Changes to an antibody Fv against a Timema Ig-like domain-containing protein

The target is an Ig-like domain-containing protein from Timema.

Target sequence: MTLYLSTVSPGGSWQGISPMKGPNKGQGRGGTPTPPSTPSSLGCLPRKPPTFITPLRDIAVVSGQTARFECIVQAEPPPNVLWSKNGRIIENCQDYQIQYRNGVCRLTIPQAFPEDAGNYTCTATNMLGTIGSSGTLQVPGERRSVRKP

Starting Fv, numbered sequentially along each chain: VH: DVQLQESGPSLVKPSQTLSLTCSVTGDSIKYSAWSWIRKFPGNRLEYMGYVSRSLYKVYNPSLKSRISITRDTSKNQYYLDLNSVTTEDTATYYCANLDEDYWGQGTLVTVSA VL: DIVLTQSPATLSVTPGNSVSLSCRASQSVIMFLHWYQQKSHESPRLLIKAASTRESGIPSRFSGSGSGTDFTLSINSVETEDFGMYFCQQSVKRPLTFGGGTKLEIK

Folding the sequences together gives this model.
């Protein structure tokens, strides 16, 4: 899966994914009823909206250490997966490494700093629906107005 | 509180390089990505590009051969250089951190002979 | 590039009335559509992120809705401080693009 980077300022990326964070976040929301036309006569696997088998969890790391989010999504056809921080799309780059393989969605921040703290969301979309799973990152320390280089 | 302030010439001649500075106070630029956006007469906004905390750069393809964004963490500043300007580059230029919704006040740059 | 078409170009309203501003994308942006306000002589200010999430400090009279290609910013009971330009912006595909804007002005 290729994560489609939509923000030209990855360090300035925020997206509000919160409409998908209702009381049942990270779980098979909207995936129960199948359309009457599934499966097709073409012998394809039954179509299925995205659901999270393993949702994101909150994590905390010491400043300068690696932060890693992982979730597992199930969908047919395979979903397009996007990562966001505080509602803004994260670009795959040296600072925010994004990987997807066989339903395993991973975001790695090789060196996390207090500025990386926030709400991270993995959003999975296919033709049958969109679902998100969120987790918070905590990185203790001072940020913004008083910084220690 | 974080403040961003653009500085540089308000008038640039065609074919020259437009060079702007964004001075950031109240936050270190070292740990974030920093962007340039411009607004043309008639209120059209164009995203120009950014420099990341690892010095990776992403530019709008329409500007790729002409644009350079760099930074100097010792001065807590980042810069825009736009080469070979024409009158179509007349715009108000903003520096910004889109992640935090920090914007400078904008600086009008007029390109004319 | 993803083109964002905002309508109407200008919207005249009497304070106290409600309005809706439209943004239509040339291809799906899922929910990664943001709304900015820019008043005269000010920088843009983020109002709504990801279609419907109000940014911290934004009054509850602002709300956003939509997904895919059709999005709406609603302002319930417009106040005099709300007049100015409103821009939508997508963040799903490079380059980032903005809509052409809607000017909200006093009737």
């Amino acid at each position: 899966m290729t994560l489609y980077l939509s923000t030209v300022s990855p360090g300035g990326s925020w997206q509000g994914i919160s409409p998908m964070k209702g009381p049942n976040k990270g779980q098979g929301r909207g995936g129960t009823p199948t359309p009457p036309s599934t499966p097709s006569s073409l012998g394809c696997l039954p179509r299925k909206p995205p659901t999270f088998i393993t949702p994101l969890r909150d994590i905390a790391v010491v400043s300068g250490q690696t932060a890693r989010f992982e979730c597992i999504v199930q969908a047919e056809p395979p979903p397009n997966v996007l990562w966001s921080k505080n509602g803004r799309i994260i670009e795959n780059c040296q600072d925010y490494q994004i990987q997807y393989r066989n339903g395993v969605c991973r975001l790695t921040i090789p060196q996390a700093f207090p500025e990386d703290a926030g709400n991270y969301t993995c959003t999975a979309t296919n033709m049958l629906g969109t679902i998100g799973s969120s987790g918070t990152l905590q990185v203790p320390g001072e940020r913004r107005s008083v910084r220690k280089p | 509180d974080v403040q961003l302030q653009e500085s540089g010439p308000s008038l640039v001649k065609p074919s020259q390089t437009l060079s702007l500075t964004c001075s950031v106070t109240g936050d270190s630029i070292k740990y974030s990505a920093w962007s340039w956006i411009r607004k043309f007469p008639g209120n059209r906004l164009e995203y120009m590009g950014y420099v990341s905390r690892s010095l990776y750069k992403v530019y709008n393809p329409s500007l790729k051969s002409r644009i350079s964004i760099t930074r100097d963490t010792s001065k807590n500043q980042y810069y825009l250089d736009l080469n070979s300007v024409t009158t179509e580059d007349t715009a108000t230029y903003y520096c910004a951190n889109l992640d935090e919704d920090y914007w400078g006040q904008g600086t009008l740059v007029t390109v004319s002979a | 590039d993803i083109v964002l078409t905002q309508s109407p170009a200008t919207l005249s309203v009497t304070p106290g009335n409600s309005v809706s501003l439209s943004c239509r994308a040339s291809q799906s942006v899922i929910m990664f559509l943001h709304w900015y306000q820019q008043k005269s002589h000010e920088s843009p200010r983020l109002l709504i992120k990801a279609a419907s999430t109000r940014e911290s400090g934004i009054p509850s009279r602002f709300s956003g809705s939509g997904s895919g290609t059709d999005f709406t910013l609603s302002i319930n009971s417009v106040e005099t401080e709300d007049f100015g330009m409103y821009f939508c912006q997508q963040s799903v595909k490079r380059p980032l693009t903005f809509g052409g804007g809607t000017k909200l002005e006093i009737k």

All structures and binding outcomes described here come from computation, and none has been measured.

Candidate 1. Predicted binding after heavy-chain D101F/light-chain L96S is far worse than that of the starting design, which remains the current lead. Neither original residue, in CDR-H3 and CDR-L3 respectively, keeps up a contact with the target, and the candidate cannot be placed on it with confidence. Lost contacts therefore do not explain the result, although the changes may disturb how the two loops fit together.

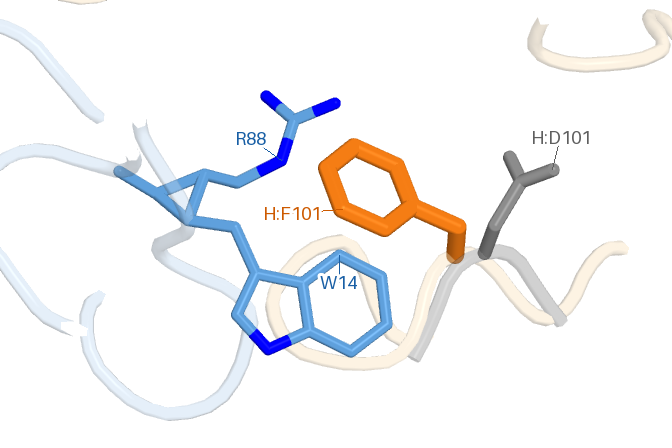
Heavy-chain D101F is overlaid on the earlier pose near target W14 and R88, with the old side chain gray, the new one orange and target residues blue. Throughout, dashed lines are the polar contacts of just the one model drawn; the description keeps to bonds found in a majority of the models.

Candidate 2. With heavy-chain Y50R/S54F, the modelled association seems to deteriorate sharply. In the current lead, these CDR-H2 residues hold a polar target loop: Y50 hydrogen-bonds to target E91, and S54 to target Q94 and D95. No reliable binding geometry emerges for the candidate. Phenylalanine cannot replace the bonds of a serine hydroxyl, and arginine, though opposite in charge to E91, may not suit the tyrosine's place.

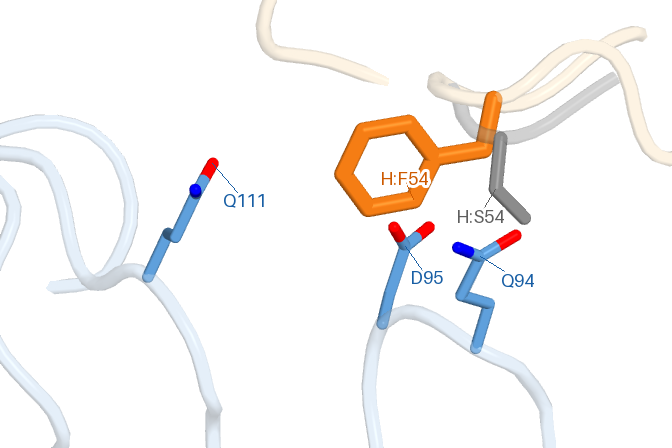
Heavy-chain S54F is shown with target Q94, D95 and Q111.

Candidate 3. Heavy-chain R53N/S54T is likely a major setback for predicted binding. Heavy-chain R53 lies against target D95, forms salt bridges with D95 and D116, and hydrogen-bonds to the backbone of Q111. Asparagine lacks the charge and probably the reach for this role, while threonine keeps the neighbouring hydroxyl but adds a methyl group that may crowd it. The candidate's placement is too uncertain to confirm either explanation.

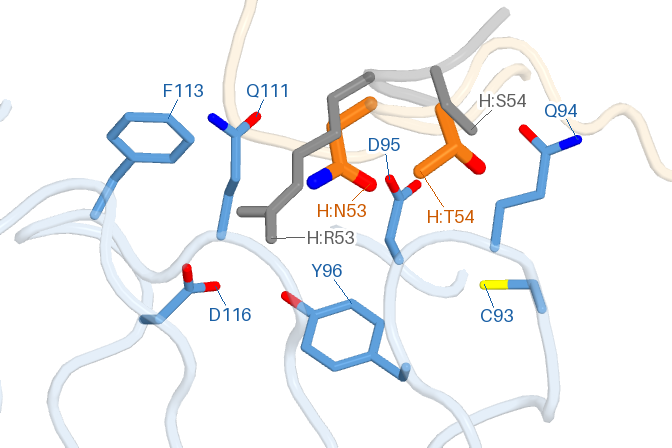
Heavy-chain R53N/S54T is overlaid on the earlier pose beside target Q94, D95, Q111 and D116.

Candidate 4. Computed binding after heavy-chain S54T/light-chain V92A is much poorer than that of the current lead. Light-chain V92 only grazes target L82, whereas heavy-chain S54 bonds to target Q94 and D95. The serine's site may be intolerant of branching, but the two changes cannot be separated, and the new contacts are unresolved.

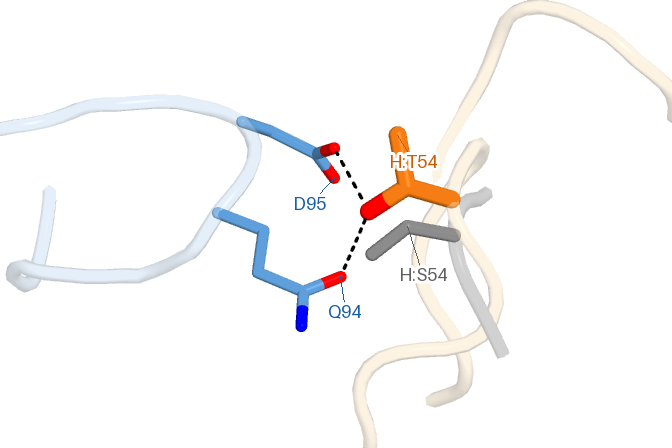
Heavy-chain S54T is shown beside target Q94 and D95.

Candidate 5. With heavy-chain R53L/light-chain S52T, the predicted association seems to weaken greatly. Light-chain S52, in CDR-L2, has no lasting target contact to lose. On the heavy chain, leucine offers only hydrocarbon where arginine pairs with target D95 and D116. Leaving those carboxylates without their partner is a plausible cost, though no dependable complex is obtained to show it.

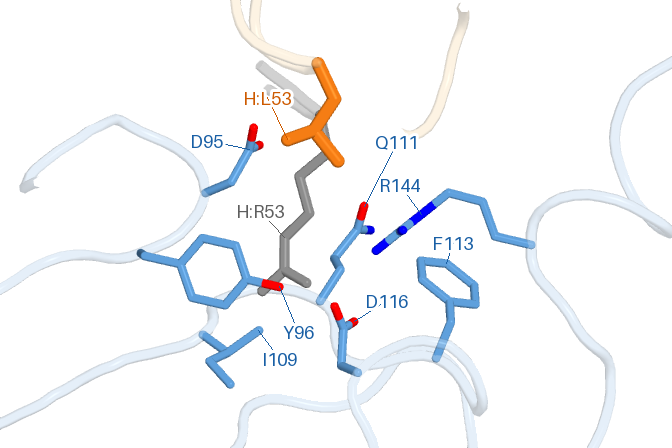
Heavy-chain R53L is shown among target D95, Y96, Q111, F113 and D116.

Candidate 6. Heavy-chain R53N/light-chain F32T is predicted to be a large setback. The charge facing target D95 and D116 is again removed, this time along with the CDR-L1 ring that rests on target L82 and I89. Threonine is probably too small to cover that hydrophobic pair. Either loss could explain why the candidate finds no well-defined position.

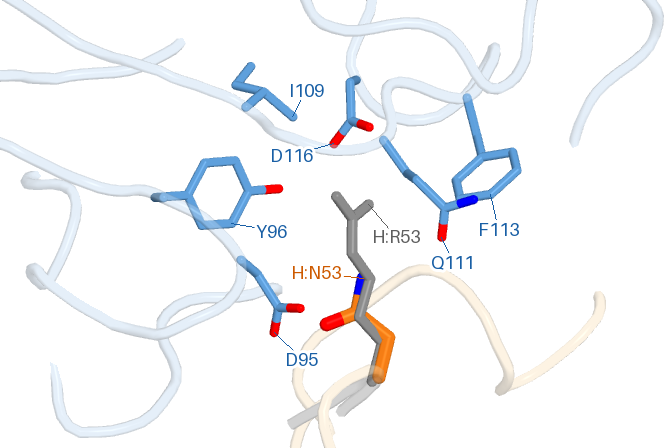
Heavy-chain R53N is superimposed on the earlier pose with target D95, Q111, F113 and D116.

Candidate 7. Binding after light-chain S52F/V92D is expected to fall far below that of the current lead. Of the original pair, only V92 meets the target, lightly, at L82. A charge beside that leucine or extra bulk in CDR-L2 might be unfavorable, but the candidate's geometry is uncertain and the old contacts do not account for so large a drop.

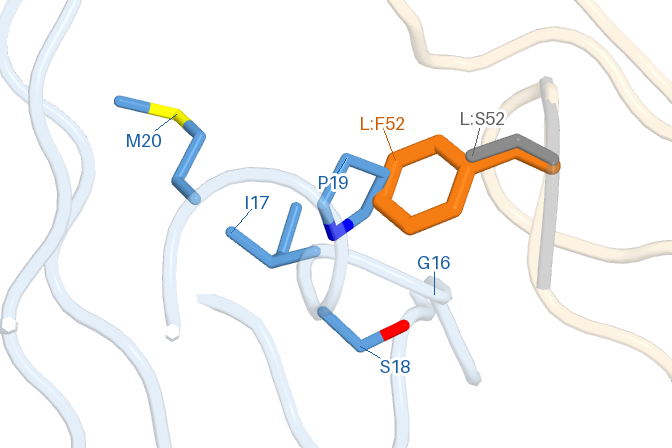
Light-chain S52F is overlaid on the earlier pose near target G16, I17, S18, P19 and M20.

Candidate 8. With heavy-chain Y31N/D101F, the computed association seems to deteriorate severely, and the starting design stays the current lead. Heavy-chain Y31, in CDR-H1, leans on target F113 and E115 with a broad ring that asparagine cannot match. However, D101F also appears in candidate 1 and may be harmful itself. The complex is too poorly defined to assign new contacts.

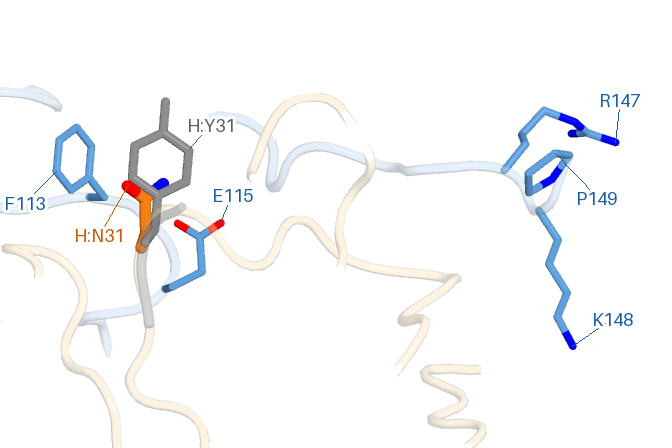
Heavy-chain Y31N is shown with target F113, E115 and R147 to P149.

Candidate 9. Heavy-chain R53K/light-chain S91D is likely a large improvement in predicted binding, and both changes enter the current lead. Light-chain S91, in CDR-L3, only brushes target I89. In a shifted pose, D91 forms a salt bridge with target R88, hydrogen-bonds to the backbone of I89 and packs against that residue. Heavy-chain K53 gives up the salt bridge to target D95 but still lies against it, and retains the D116 bridge and the Q111 backbone bond. A carboxylate suits both an arginine and a backbone amide, so D91 is a plausible source of the gain, though neither change is tested alone.

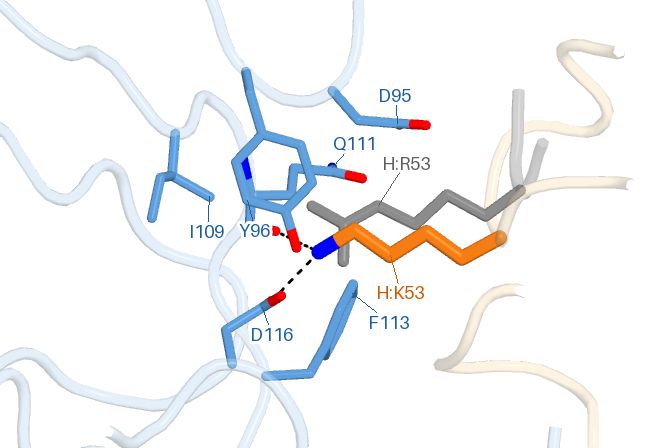
Heavy-chain R53K is shown among target D95, Y96, Q111, F113 and D116.

Candidate 10. Predicted binding after heavy-chain S28T/V58N is better than that of the current lead, and both changes are carried forward. Heavy-chain V58 makes no persistent contact, whereas N58 rests against target E91 and hydrogen-bonds to it. Heavy-chain position 28 stays peripheral, trading a light touch on target R144 and S145 for one on E115 and R144. As the pose adjusts, heavy-chain Y56 gains packing and a hydrogen bond with target E91, the backbone of heavy-chain S54 bonds to target Q94, and light-chain M31 leaves target W14. The richer polar network along CDR-H2 may explain the pair's advantage.

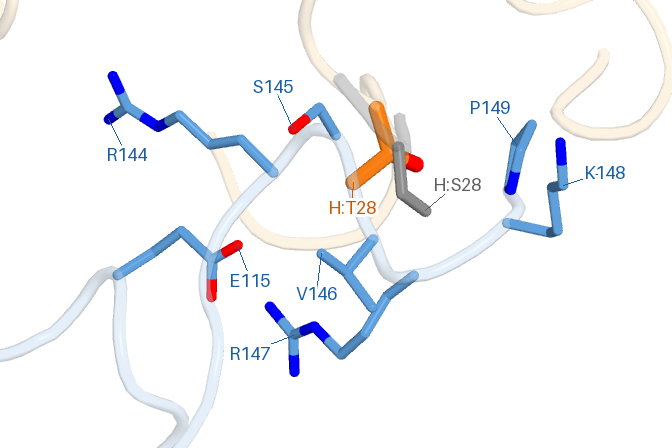
Heavy-chain S28T is shown with target E115, R144, S145 and V146.

Candidate 11. With heavy-chain S54H/light-chain V92W, the modelled association seems to deteriorate sharply. Light-chain W92 turns a faint contact with target L82 and I89 into real packing, and in the altered pose light-chain F32 meets target L82 and heavy-chain T28 settles against target R144. Heavy-chain H54, however, engages target D95 without keeping the serine's bonds to Q94, while heavy-chain Y56 and N58 stop packing against target E91. The added hydrophobic contact apparently fails to offset a loosened CDR-H2, though either change could drive the shift.

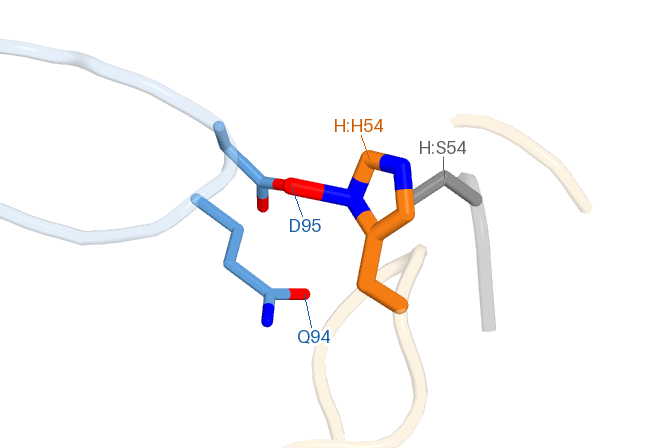
Heavy-chain S54H is shown beside target Q94 and D95.

Candidate 12. Heavy-chain D27S/light-chain S28G is likely a wash for predicted binding, and neither change is kept. Heavy-chain D27 lies against target R144 but close to the like charge of E115. Serine removes that pairing of acids and only skims target R144, S145 and V146. The pose moves, giving heavy-chain T28 packing and a backbone-to-backbone bond with target R144, and bringing heavy-chain N76 against target V146. Light-chain position 28 has no steady contact in either form. Gains and losses at this edge may simply cancel.

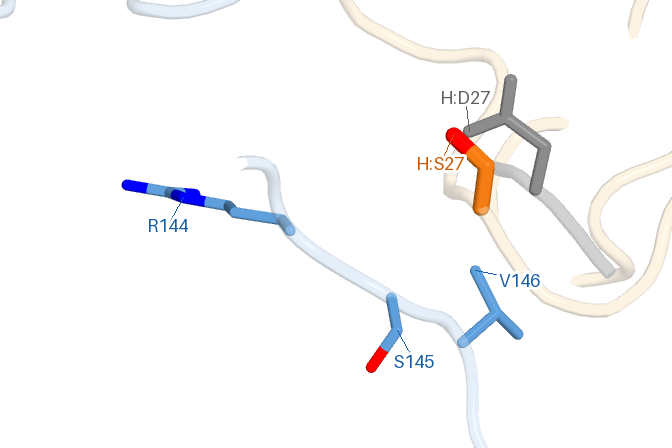
Heavy-chain D27S is shown with target R144, S145 and V146.

Candidate 13. Computed binding after light-chain V29W/I30H is worse than that of the current lead. In CDR-L1, V29 has no stable target contact, and I30 lightly touches target L82, T125 and T130. After a shift in pose, W29 lies on target W14, H30 forms a backbone-to-backbone bond with target S13, and heavy-chain T28 packs against target R144. These added contacts do not explain the decline; fitting tryptophan into a valine's place may strain the loop.

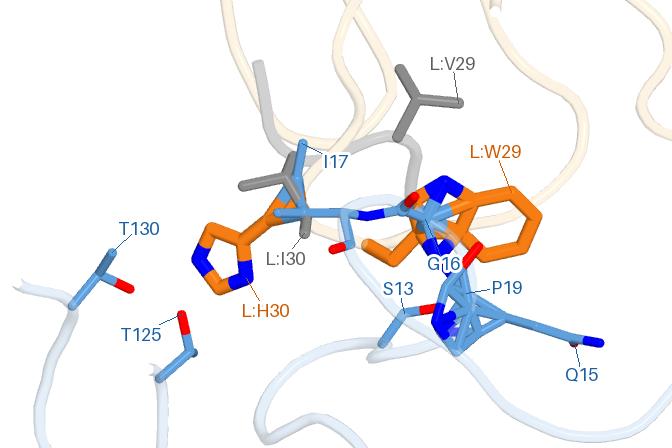
Light-chain V29W/I30H is shown with the old binder laid onto the new pose, near target S13, Q15, T125 and T130.

Candidate 14. With heavy-chain K53R/Y56R, the predicted association seems to deteriorate, so the current lead stands. Heavy-chain R53 restores the salt bridge to target D95 and adds packing with F113. Heavy-chain R56 replaces the tyrosine's hydrogen bond to target E91 with a salt bridge and bonds to the backbone of N92, but no longer covers Q94. Heavy-chain S54 also loses its hydrogen bonds to target Q94, and heavy-chain N58 its packing against E91. As in candidate 11, a weaker hold on Q94 accompanies the decline, suggesting that the extra ion pairs do not repay the lost fit.

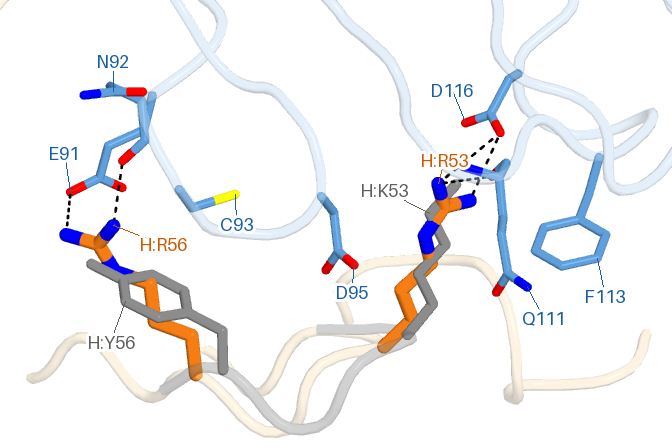
Heavy-chain K53R/Y56R is shown with target E91, N92, C93, D95, F113 and D116.

The best design by prediction is candidate 10, which carries heavy-chain S28T/R53K/V58N and light-chain S91D. Its interface is modelled with confidence, and it is expected to bind far better than the starting design.

Its sequence: VH: DVQLQESGPSLVKPSQTLSLTCSVTGDTIKYSAWSWIRKFPGNRLEYMGYVSKSLYKNYNPSLKSRISITRDTSKNQYYLDLNSVTTEDTATYYCANLDEDYWGQGTLVTVSA VL: DIVLTQSPATLSVTPGNSVSLSCRASQSVIMFLHWYQQKSHESPRLLIKAASTRESGIPSRFSGSGSGTDFTLSINSVETEDFGMYFCQQDVKRPLTFGGGTKLEIK

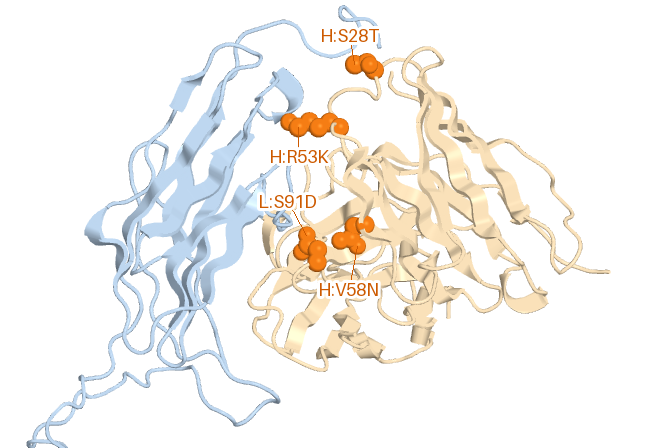
The whole final complex is shown with the target pale blue, the binder pale orange and the side chains that differ from the start as orange spheres.

The predictions favor a binder that grips the target stretch from N86 to D95 with both chains. On the heavy chain, they favor a positive side chain at position 53 facing target D116, lysine in the best design, and small hydroxyl-bearing residues beside it: S52 for target D95, and S54 for Q94 and D95. Neutral hydrogen-bond donors, heavy-chain Y50, Y56 and N58, surround target E91. Farther out, the ring of heavy-chain Y31 covers target F113 and E115, and heavy-chain E100 pairs with target R143.

On the light chain, the predictions favor an acid at position 91 for target R88 and the I89 backbone, with light-chain H34, Y36, K49 and Q89 also gathered around R88. Aromatic light-chain F32 covers target I89, and basic light-chain R94 pairs with target E91.

The predictions disfavor candidates that neutralize heavy-chain position 53, enlarge heavy-chain S54, put phenylalanine at heavy-chain position 101, or trade the hold on target Q94 for added bulk or salt bridges. Because every change comes with a partner, these preferences are inferred from pairs and are not established for single residues.